A minibinder for a bacterial CopG/Arc/MetJ regulator

An arginine stands at one edge of this binding site, a positive charge beside a stretch of leucine-rich strands. It belongs to our target, a bacterial transcriptional regulator containing the CopG/Arc/MetJ DNA-binding domain.

Here is the target: MVKAGETEKITINLGFVDLGQIDLLVQEGFYSNRTDFIRTAIRNQLAIHAKTIEQTVARKTLVLGLQHYTRQDLEAVRATGQKLQIKVLGLAIVADDVSPELALATIDSLVVLGAFRASAEVKAALADRIH

And here is our starting binder, 94 residues long: SREDEENIAYLKSLQAQFRRFRRQVLDHIDRHGPGIIEDMIDFNIAFFLALAGLLERNAGRMSEEAKRLIRELREEIMDFIEELERRREEARRQ

In silico complex, binder last:
């Protein structure tokens, strides 16, 4: 199994029509290069959240945000004795200065429709708490 | 309809939330570097597609004003994707 942050190379063949359209999109500035388009398309296809985001918007429960938690922020949470229930449409970041121990002490659950950025160690520690 | 006015108010709120989110993301990139750019492009493409799905499945229950707000928001999302792509290219050249 590939660890988080580790990459592997794959080789695929694409038809000339598809490549021509990709090159046009790169030329028009939607993507920086072919690889950028391909990685983005794969991420979109793997992103099961597009349907979930649509349903969330239809129910009018959508709250967009960027939530950034540093070590200092989570130390303050720990000092209160309470734990966070993180719910974000958009981006949630647990900063690189947060240890897995501190994350476990302060974050009870995460529901992130979008991106969740954290160290591999923090993601592993929180795996059972992530929606 | 009565529900239409609530839909319009919600969509206007969503647009305001998006504009704030856009500022937050760009501010984060300026302060902390380009690391979130790729994730934000991916999210915003998913959001753009979700709004297309919303139109396709709910158009019959939406006023023209509600549809217009969704199309306007989709334009703003696409513009933001283009901005993020420019920033990704700039970061890669450095």
């Amino acid at each position: 199994m590939v660890k988080a942050g580790e990459t592997e190379k794959i080789t695929i063949n694409l038809g000339f029509v598809d490549l021509g359209q990709i090159d046009l999109l790169v030329q028009e500035g939607f993507y920086s290069n072919r690889t950028d388009f391909i990685r983005t398309a794969i991420r979109n296809q793997l992103a099961i959240h597009a349907k979930t985001i649509e349903q969330t918007v239809a129910r009018k429960t959508l709250v967009l945000g960027l939530q950034h938690y540093t070590r200092q922020d989570l130390e303050a949470v720990r000092a209160t004795g309470q734990k966070l229930q993180i719910k974000v449409l958009g981006l949630a970041i647990v900063a690189d200065d947060v240890s897995p121990e501190l994350a476990l002490a302060t974050i009870d659950s995460l529901v992130v429709l979008g991106a969740f950025r954290a160290s591999a160690e923090v993601k592993a520690a929180l795996a059972d708490r992530i929606h | 309809s009565r529900e239409d006015e609530e839909n319009i108010a919600y969509l206007k709120s969503l647009q305001a939330q998006f504009r704030r989110f856009r500022r937050q993301v760009l501010d984060h990139i300026d302060r902390h570097g380009p690391g979130i750019i790729e994730d934000m492009i991916d999210f915003n493409i998913a959001f753009f597609l979700a709004l297309a799905g919303l139109l396709e499945r709910n158009a019959g229950r939406m006023s023209e004003e509600a549809k217009r707000l969704i199309r306007e928001l989709r334009e703003e999302i696409m513009d933001f994707i283009e901005e993020l792509e420019r920033r990704r290219e700039e970061a890669r050249r450095q």

Every structure and every effect on binding comes from computational prediction, with nothing measured.

The binder's first helix lies along the target strand carrying Leu64, Gly65 and Leu66. Its second helix runs from that arginine, target Arg117, across to the target helix bearing Ile53 and Glu54. Each trial changes the best binder so far, which I call the template, and is judged against it.

We begin with Phe43→Tyr in the second helix, where the phenylalanine nestles among target Ile53, Leu64, Leu89, Gly90 and Gly114. Here the change lowers predicted binding. The variant cannot be placed reliably, but this greasy pocket probably offers a buried hydroxyl no partner. The phenylalanine stays.

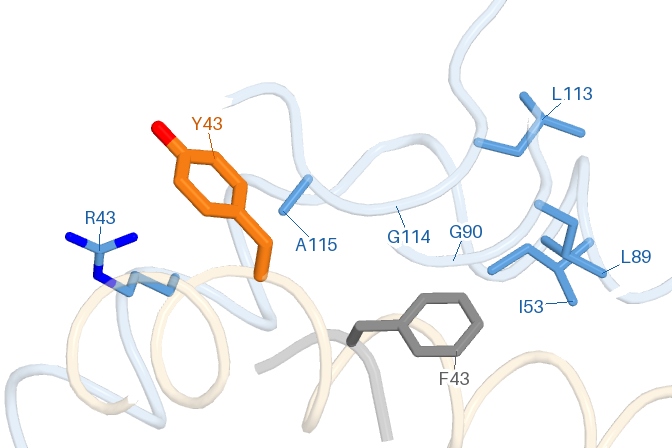
Phe43→Tyr on the template's pose, with the old side chain gray, the new one orange, and target residues including Ile53, Leu89 and Gly114 blue. The close-ups each come from a single predicted structure, whose polar contacts are dashed; the text counts only contacts that most of the models share.

Next is Gly35→Glu, in the loop between those two binder helices, where the glycine backbone hydrogen-bonds to target Arg117. The binder with this change is predicted to outbind the template, and replaces it. The glutamate only grazes Arg117, without a salt bridge, so the contacts leave the gain unexplained.

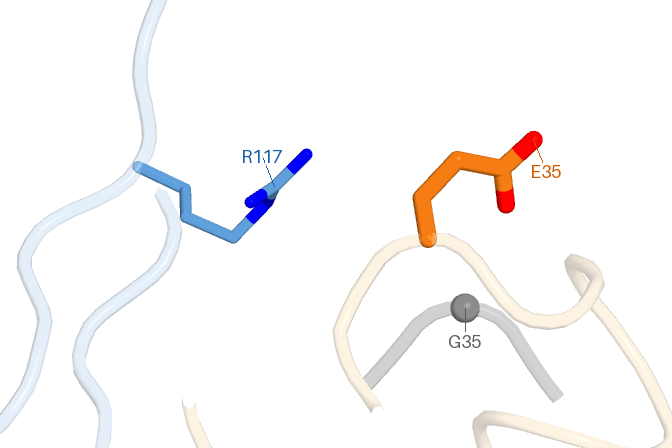
Gly35→Glu beside target Arg117.

Glu82→Phe alters a third-helix residue with no lasting target contact. This variant behaves as an improved binder in the model and becomes the template. The phenylalanine finds no regular partner on the target either, so any effect is presumably indirect.

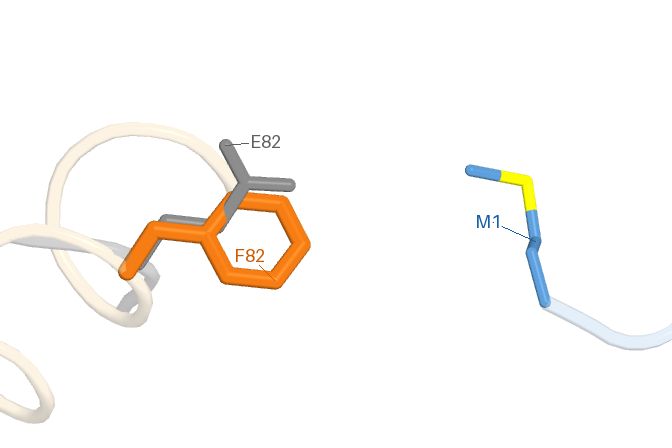
Glu82→Phe, shown with target Met1.

Now we pair Gln17→Trp with Gly53→Lys. The first-helix glutamine rests against target Val63 and hydrogen-bonds to the backbone of Leu64, while the second-helix glycine skims target Glu54. The computed result is much weaker binding, and we keep neither. No dependable pose emerges. Trading a slender, hydrogen-bonded amide for a bulky ring is a plausible cause, though the lysine may contribute.

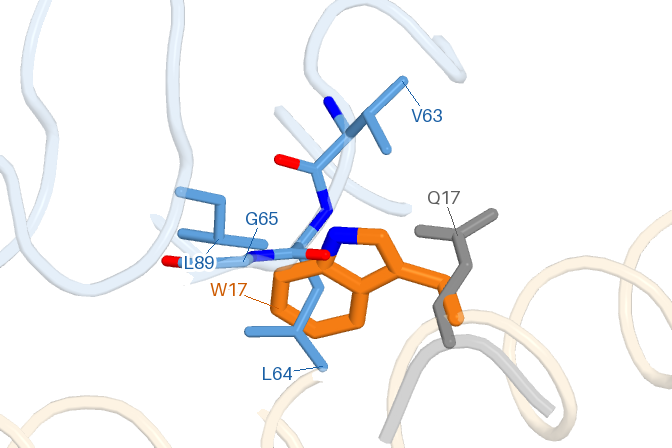
Gln17→Trp on the template's pose, near target Val63, Leu64 and Gly65.

The next trial combines Phe21→Tyr, Gln24→Phe, Phe47→Tyr and Ala50→Trp. In the first helix, Phe21 covers target Leu64, Gly65 and Gly90, and Gln24 bonds to the backbone of target Leu66. In the second, Phe47 meets target Ile53 and Leu64, and Ala50 sits against the target's own Ala50, Ile53 and Glu54. Here the changes sharply lower predicted binding, and the template stands. The complex is too uncertain to read, but enlarging four interface residues may crowd it.

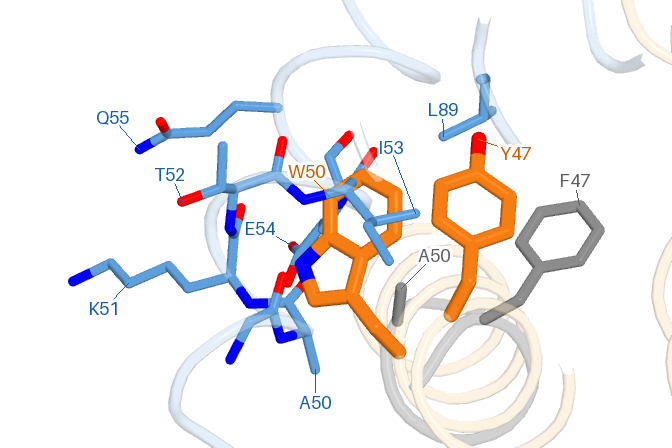
Ala50→Trp and Phe47→Tyr on the template's pose, near target Ala50, Ile53, Glu54 and Leu89.

His28→Tyr comes with Glu56→Ser. The first-helix histidine lies against target Leu66, His68 and Ile93, whereas the second-helix glutamate has no regular target partner. The binder with both is predicted to outperform the template, so both go forward. Tyrosine keeps the same neighbors, and serine stays unengaged. Binder Arg20 loses a bond to the backbone of target Leu64, and binder Leu49 leaves target Leu46. The larger ring may cover its patch better, though we cannot separate the two changes.

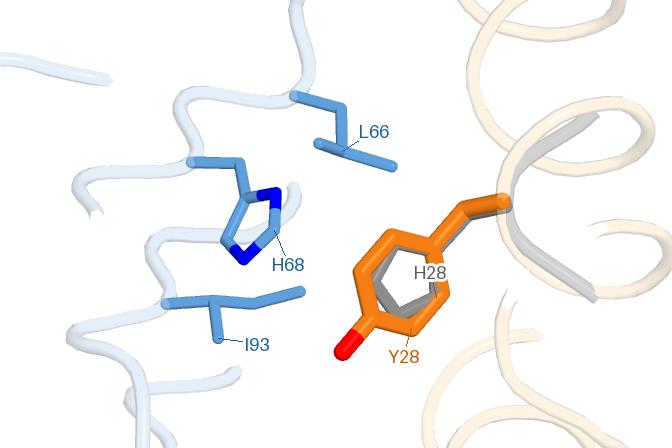
His28→Tyr against target Leu66, His68 and Ile93.

Consider Asn7→Trp, Ile36→Tyr, Met40→Lys and Leu54→Arg together. Asn7, in the first helix, brushes target Lys60. Along the second, Ile36 touches target Leu91 and Arg117, Met40 shares that leucine, and Leu54 meets target Glu54 and Ala58. The variant is modelled as a severely compromised binder and is dropped. It has no trustworthy pose, but I suspect that putting charges into hydrophobic contacts is costly, since they must shed water.

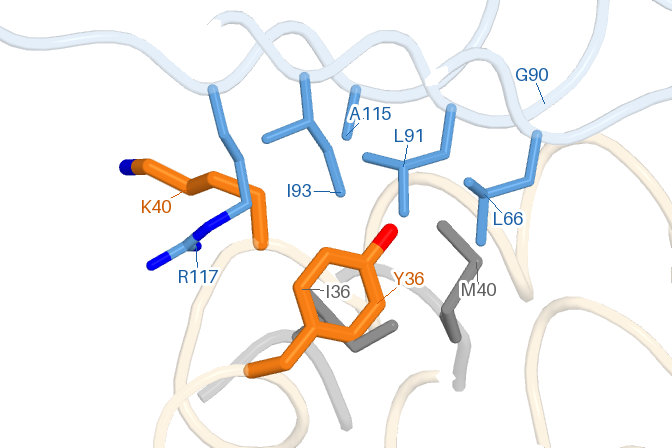
Ile36→Tyr and Met40→Lys on the template's pose, around target Leu91, Ile93 and Arg117.

Then come Leu14→Arg and Ile36→Glu. The first-helix leucine lightly touches target Val57 and Leu64, and the isoleucine leans on target Leu91 and Arg117. Computed binding is far weaker, so the template remains. Arg14 bonds to the backbones of target Thr56 and Leu62, while Glu36 shifts to target Ile93. Among other rearrangements, binder Phe21 loses target Gly90. The new bonds apparently fail to repay the disturbed packing, including the lost cover over target Leu91.

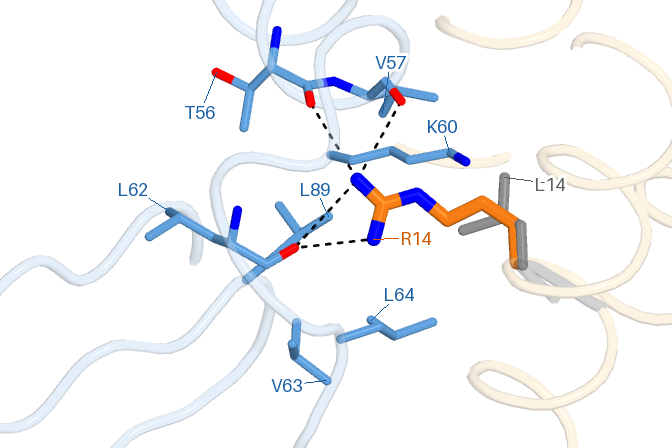
Leu14→Arg near target Thr56, Val57 and Leu62, with the old binder laid onto the new pose.

We turn to Tyr10→His and Ala59→Pro. The first-helix tyrosine bonds to the backbone of target Val57 and rests on Lys60; the second-helix alanine has no sustained target contact. Here predicted binding holds about steady, and neither change is adopted. Histidine preserves both interactions and adds packing against Val57, suggesting it can do the tyrosine's job. Proline stays clear of the target.

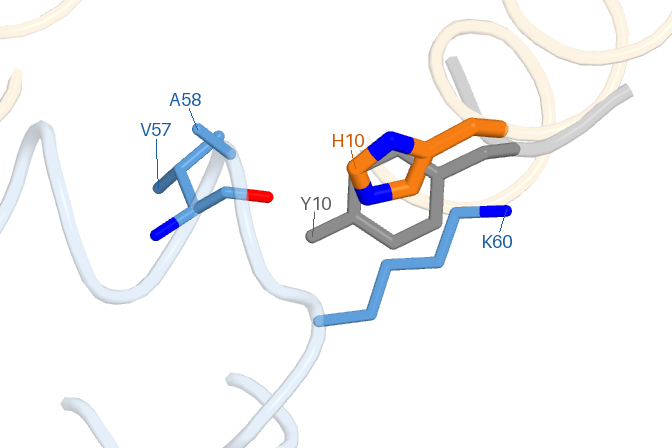
Tyr10→His beside target Val57, Ala58 and Lys60.

Asp30→Glu lengthens a first-helix side chain that lacks a regular target partner. The binder with this change roughly matches the template in predicted binding and is set aside. Glutamate keeps the charge and also stays off the target, which probably explains the indifference.

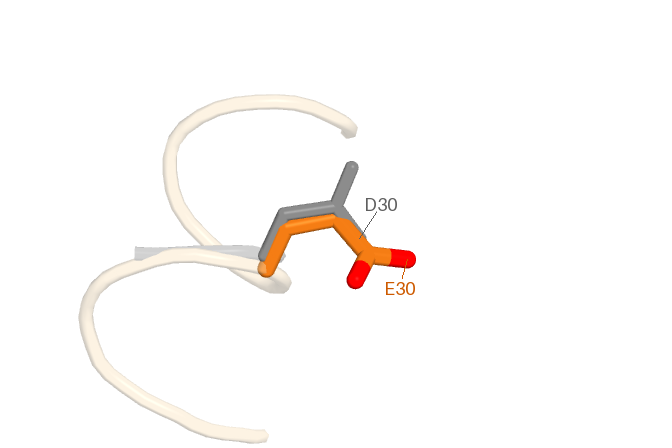
Asp30→Glu, with no target residue near enough to draw.

Phe18→Lys replaces a first-helix ring resting on target Leu64. This variant behaves as a poorer binder in the model, so Phe18 stays. Lysine still reaches the leucine, but is probably a less suitable cover for it. Other contacts shift too: binder Tyr10 loses its bond to target Val57, and binder Val25 leaves target Leu66.

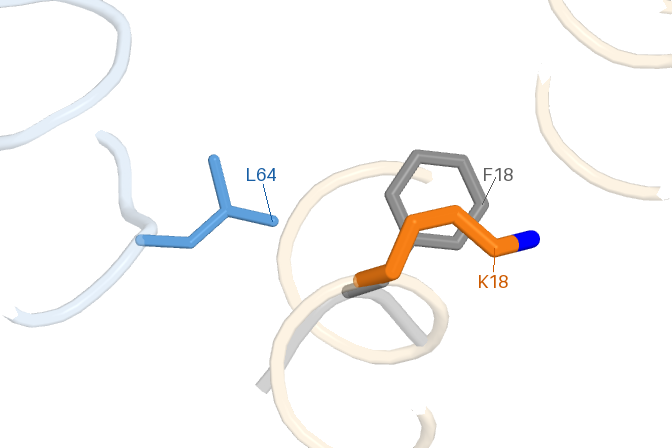
Phe18→Lys against target Leu64.

What about Phe21→Trp, enlarging the ring over target Leu64, Gly65 and Gly90? The calculation gives much weaker binding, and we retain phenylalanine. Yet tryptophan keeps those contacts, reaches target Leu66 and bonds to the backbone of Gly65. The price may be paid next door, where binder Gln24 loses its hydrogen bond to Leu66 and binder Val25 loses its packing there. A residue can gain contacts while the design as a whole suffers.

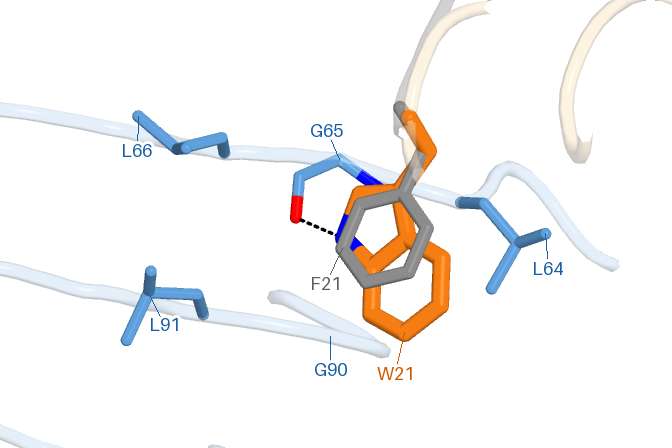
Phe21→Trp among target Leu64, Gly65, Leu66 and Gly90.

Now take Phe21→Ile, Val25→Ser, Glu35→Ile and Ala50→Thr. Phe21 covers the target glycines, Val25 touches target Leu66, Glu35 grazes target Arg117, and Ala50 faces the target helix at Ile53. Here the changes greatly reduce predicted binding, and all are discarded. Without a credible pose I can only suggest that losing the flat ring and the valine strips hydrophobic cover from the strand.

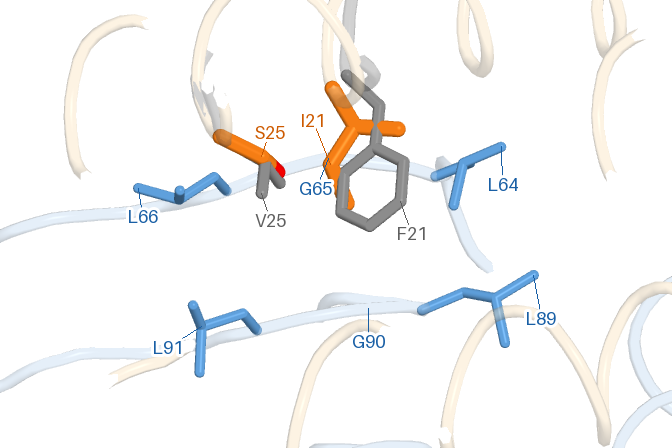
Phe21→Ile and Val25→Ser on the template's pose, near target Leu64, Leu66 and Gly90.

Tyr10→His returns, now with His32→Tyr, Glu35→Ala and Ile77→Val. Tyr10 engages target Val57 and Lys60, His32 brushes target His68 from the end of the first helix, and Glu35 skims target Arg117. Ile77, in the third helix, has no lasting target contact. This binder is predicted to outbind the template and takes its place. Tyr32 settles against His68, His10 keeps the backbone bond and adds packing on Val57, and Ala35 and Val77 engage no more than their predecessors. The fuller contact at His68 may help, but no single change can claim the gain.

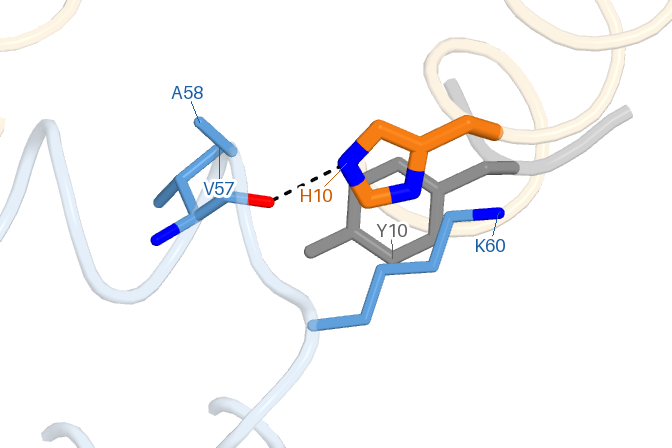
Tyr10→His, shown with target Val57, Ala58 and Lys60.

Gln24→Val changes a residue that both lies against target Leu66 and hydrogen-bonds to its backbone. The variant is modelled as a weaker binder, so glutamine stays. Valine preserves the packing but has no polar group, which points to the missing bond as the cost.

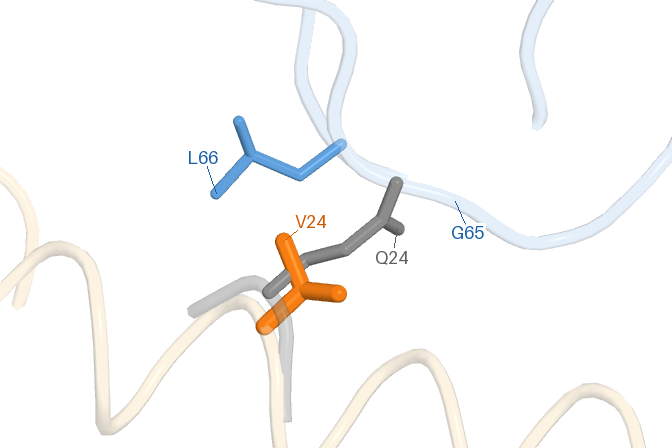
Gln24→Val beside target Gly65 and Leu66.

Next we combine Gln17→Ala, Phe21→Ser, Ala35→Trp and Phe47→Val. The glutamine and both rings converge on target Leu64, while the loop alanine just reaches target Arg117. Computed binding is far weaker, and the template is unchanged. The binder's placement is uncertain, but shrinking three side chains around one leucine would probably leave a hollow and remove a backbone bond.

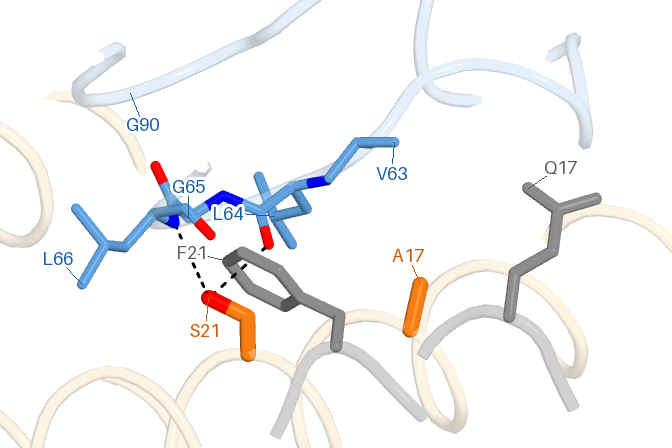
Phe21→Ser and Gln17→Ala near target Val63, Leu64, Gly65 and Gly90.

Another trial joins Asn7→Thr and Arg74→Met to two reversals, Tyr32→His and Val77→Ile. Of these residues only Tyr32 consistently touches the target, at His68. Here the changes lower predicted binding, and none is kept. Histidine still meets His68 and the others remain unengaged, so the contacts explain little. A preference for Tyr32 or Val77 would fit, but neither is isolated.

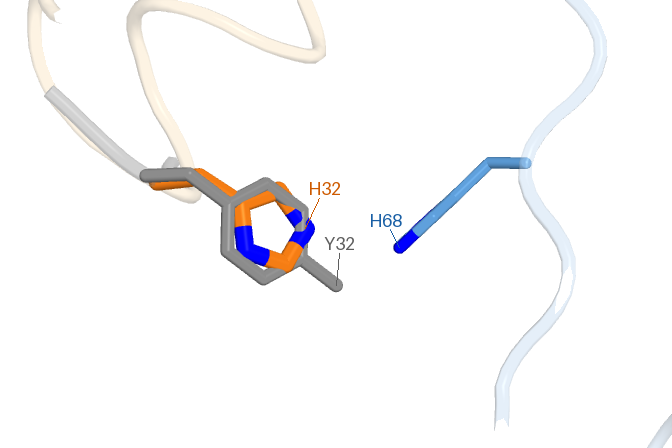
Tyr32→His against target His68.

Now come Asn7→Leu, His10→Phe, Ala35→Asp and Leu49→Ala. Asn7 is unengaged, His10 bonds to the backbone of target Val57, Ala35 grazes target Arg117, and second-helix Leu49 rests on target Leu46. The binder with these changes is predicted to fall far short of the template, which we keep. Asp35 gains a salt bridge to Arg117, and Leu7 finds no partner. But Phe10 cannot make the backbone bond, Ala49 no longer reaches Leu46, and binder Phe43 loses target Gly114. Those losses may outweigh the new charge pair.

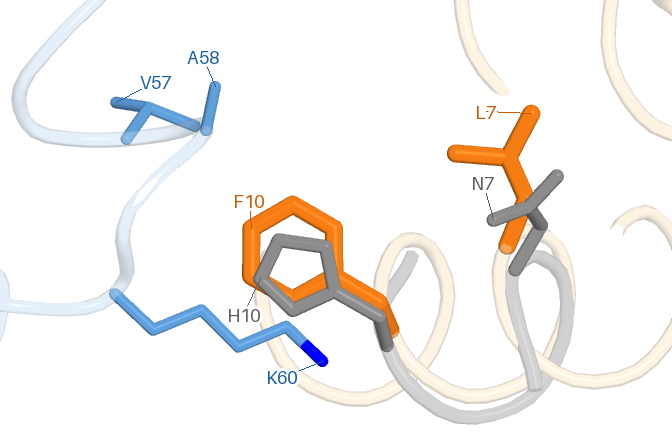
His10→Phe and Asn7→Leu, shown with target Val57, Ala58 and Lys60.

Gln17→Met replaces the residue that lies on target Val63 and bonds to the backbone of Leu64. This variant behaves as a badly compromised binder in the model and is rejected. Methionine makes only glancing contact with both residues, and the bond is gone. Because the side chains are similar in size, the amide seems to be what matters.

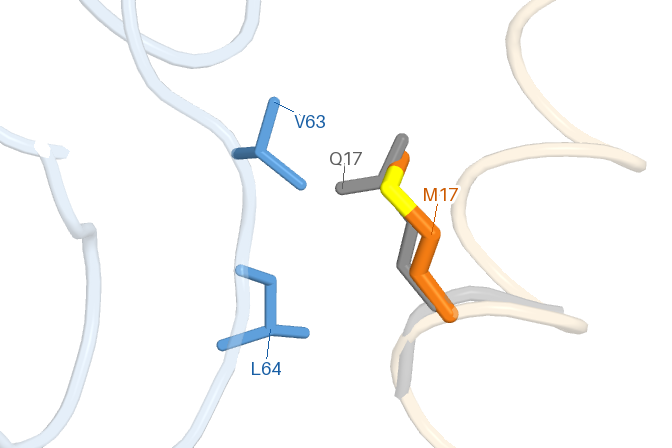
Gln17→Met beside target Val63 and Leu64.

The best design therefore carries Tyr10→His, His28→Tyr, His32→Tyr, Gly35→Ala, Glu56→Ser, Ile77→Val and Glu82→Phe. It is predicted to bind far better than the start, with a confidently modelled interface.

Its sequence is: SREDEENIAHLKSLQAQFRRFRRQVLDYIDRYGPAIIEDMIDFNIAFFLALAGLLSRNAGRMSEEAKRLIRELREEVMDFIFELERRREEARRQ

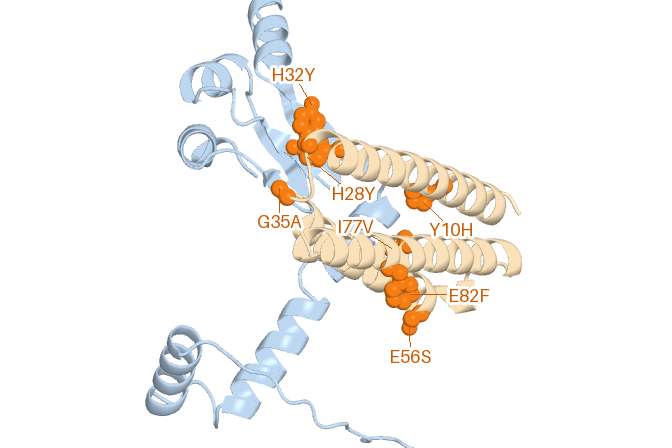
The whole final complex, with the target pale blue, the binder pale orange and side chains that differ from the start as orange spheres.

So what does this target want? The predictions favor a hydrophobic center, with binder Phe18, Phe21, Phe43 and Phe47 gathered around target Leu64, and binder Ile36 and Met40 covering target Leu91. They also favor polar side chains that reach the target's backbone: glutamine at binder positions 17 and 24, each supported by a single change, and, less certainly, a hydrogen-bonding ring at 10.

Toward the edges, the favored design has tyrosines at 28 and 32 against target His68 and a small alanine at 50, though the evidence comes from combined changes. Binder Asp39 and Arg57 form salt bridges with target Arg117 and Glu54 respectively, pairings that remain untested.

The predictions argue against a hydroxyl on the binder's Phe43, a larger ring at 21, charges at its hydrophobic contacts, and above all the loss of the amide at 17. They favor snug nonpolar packing that leaves the hydrogen bonds to the target's strand intact.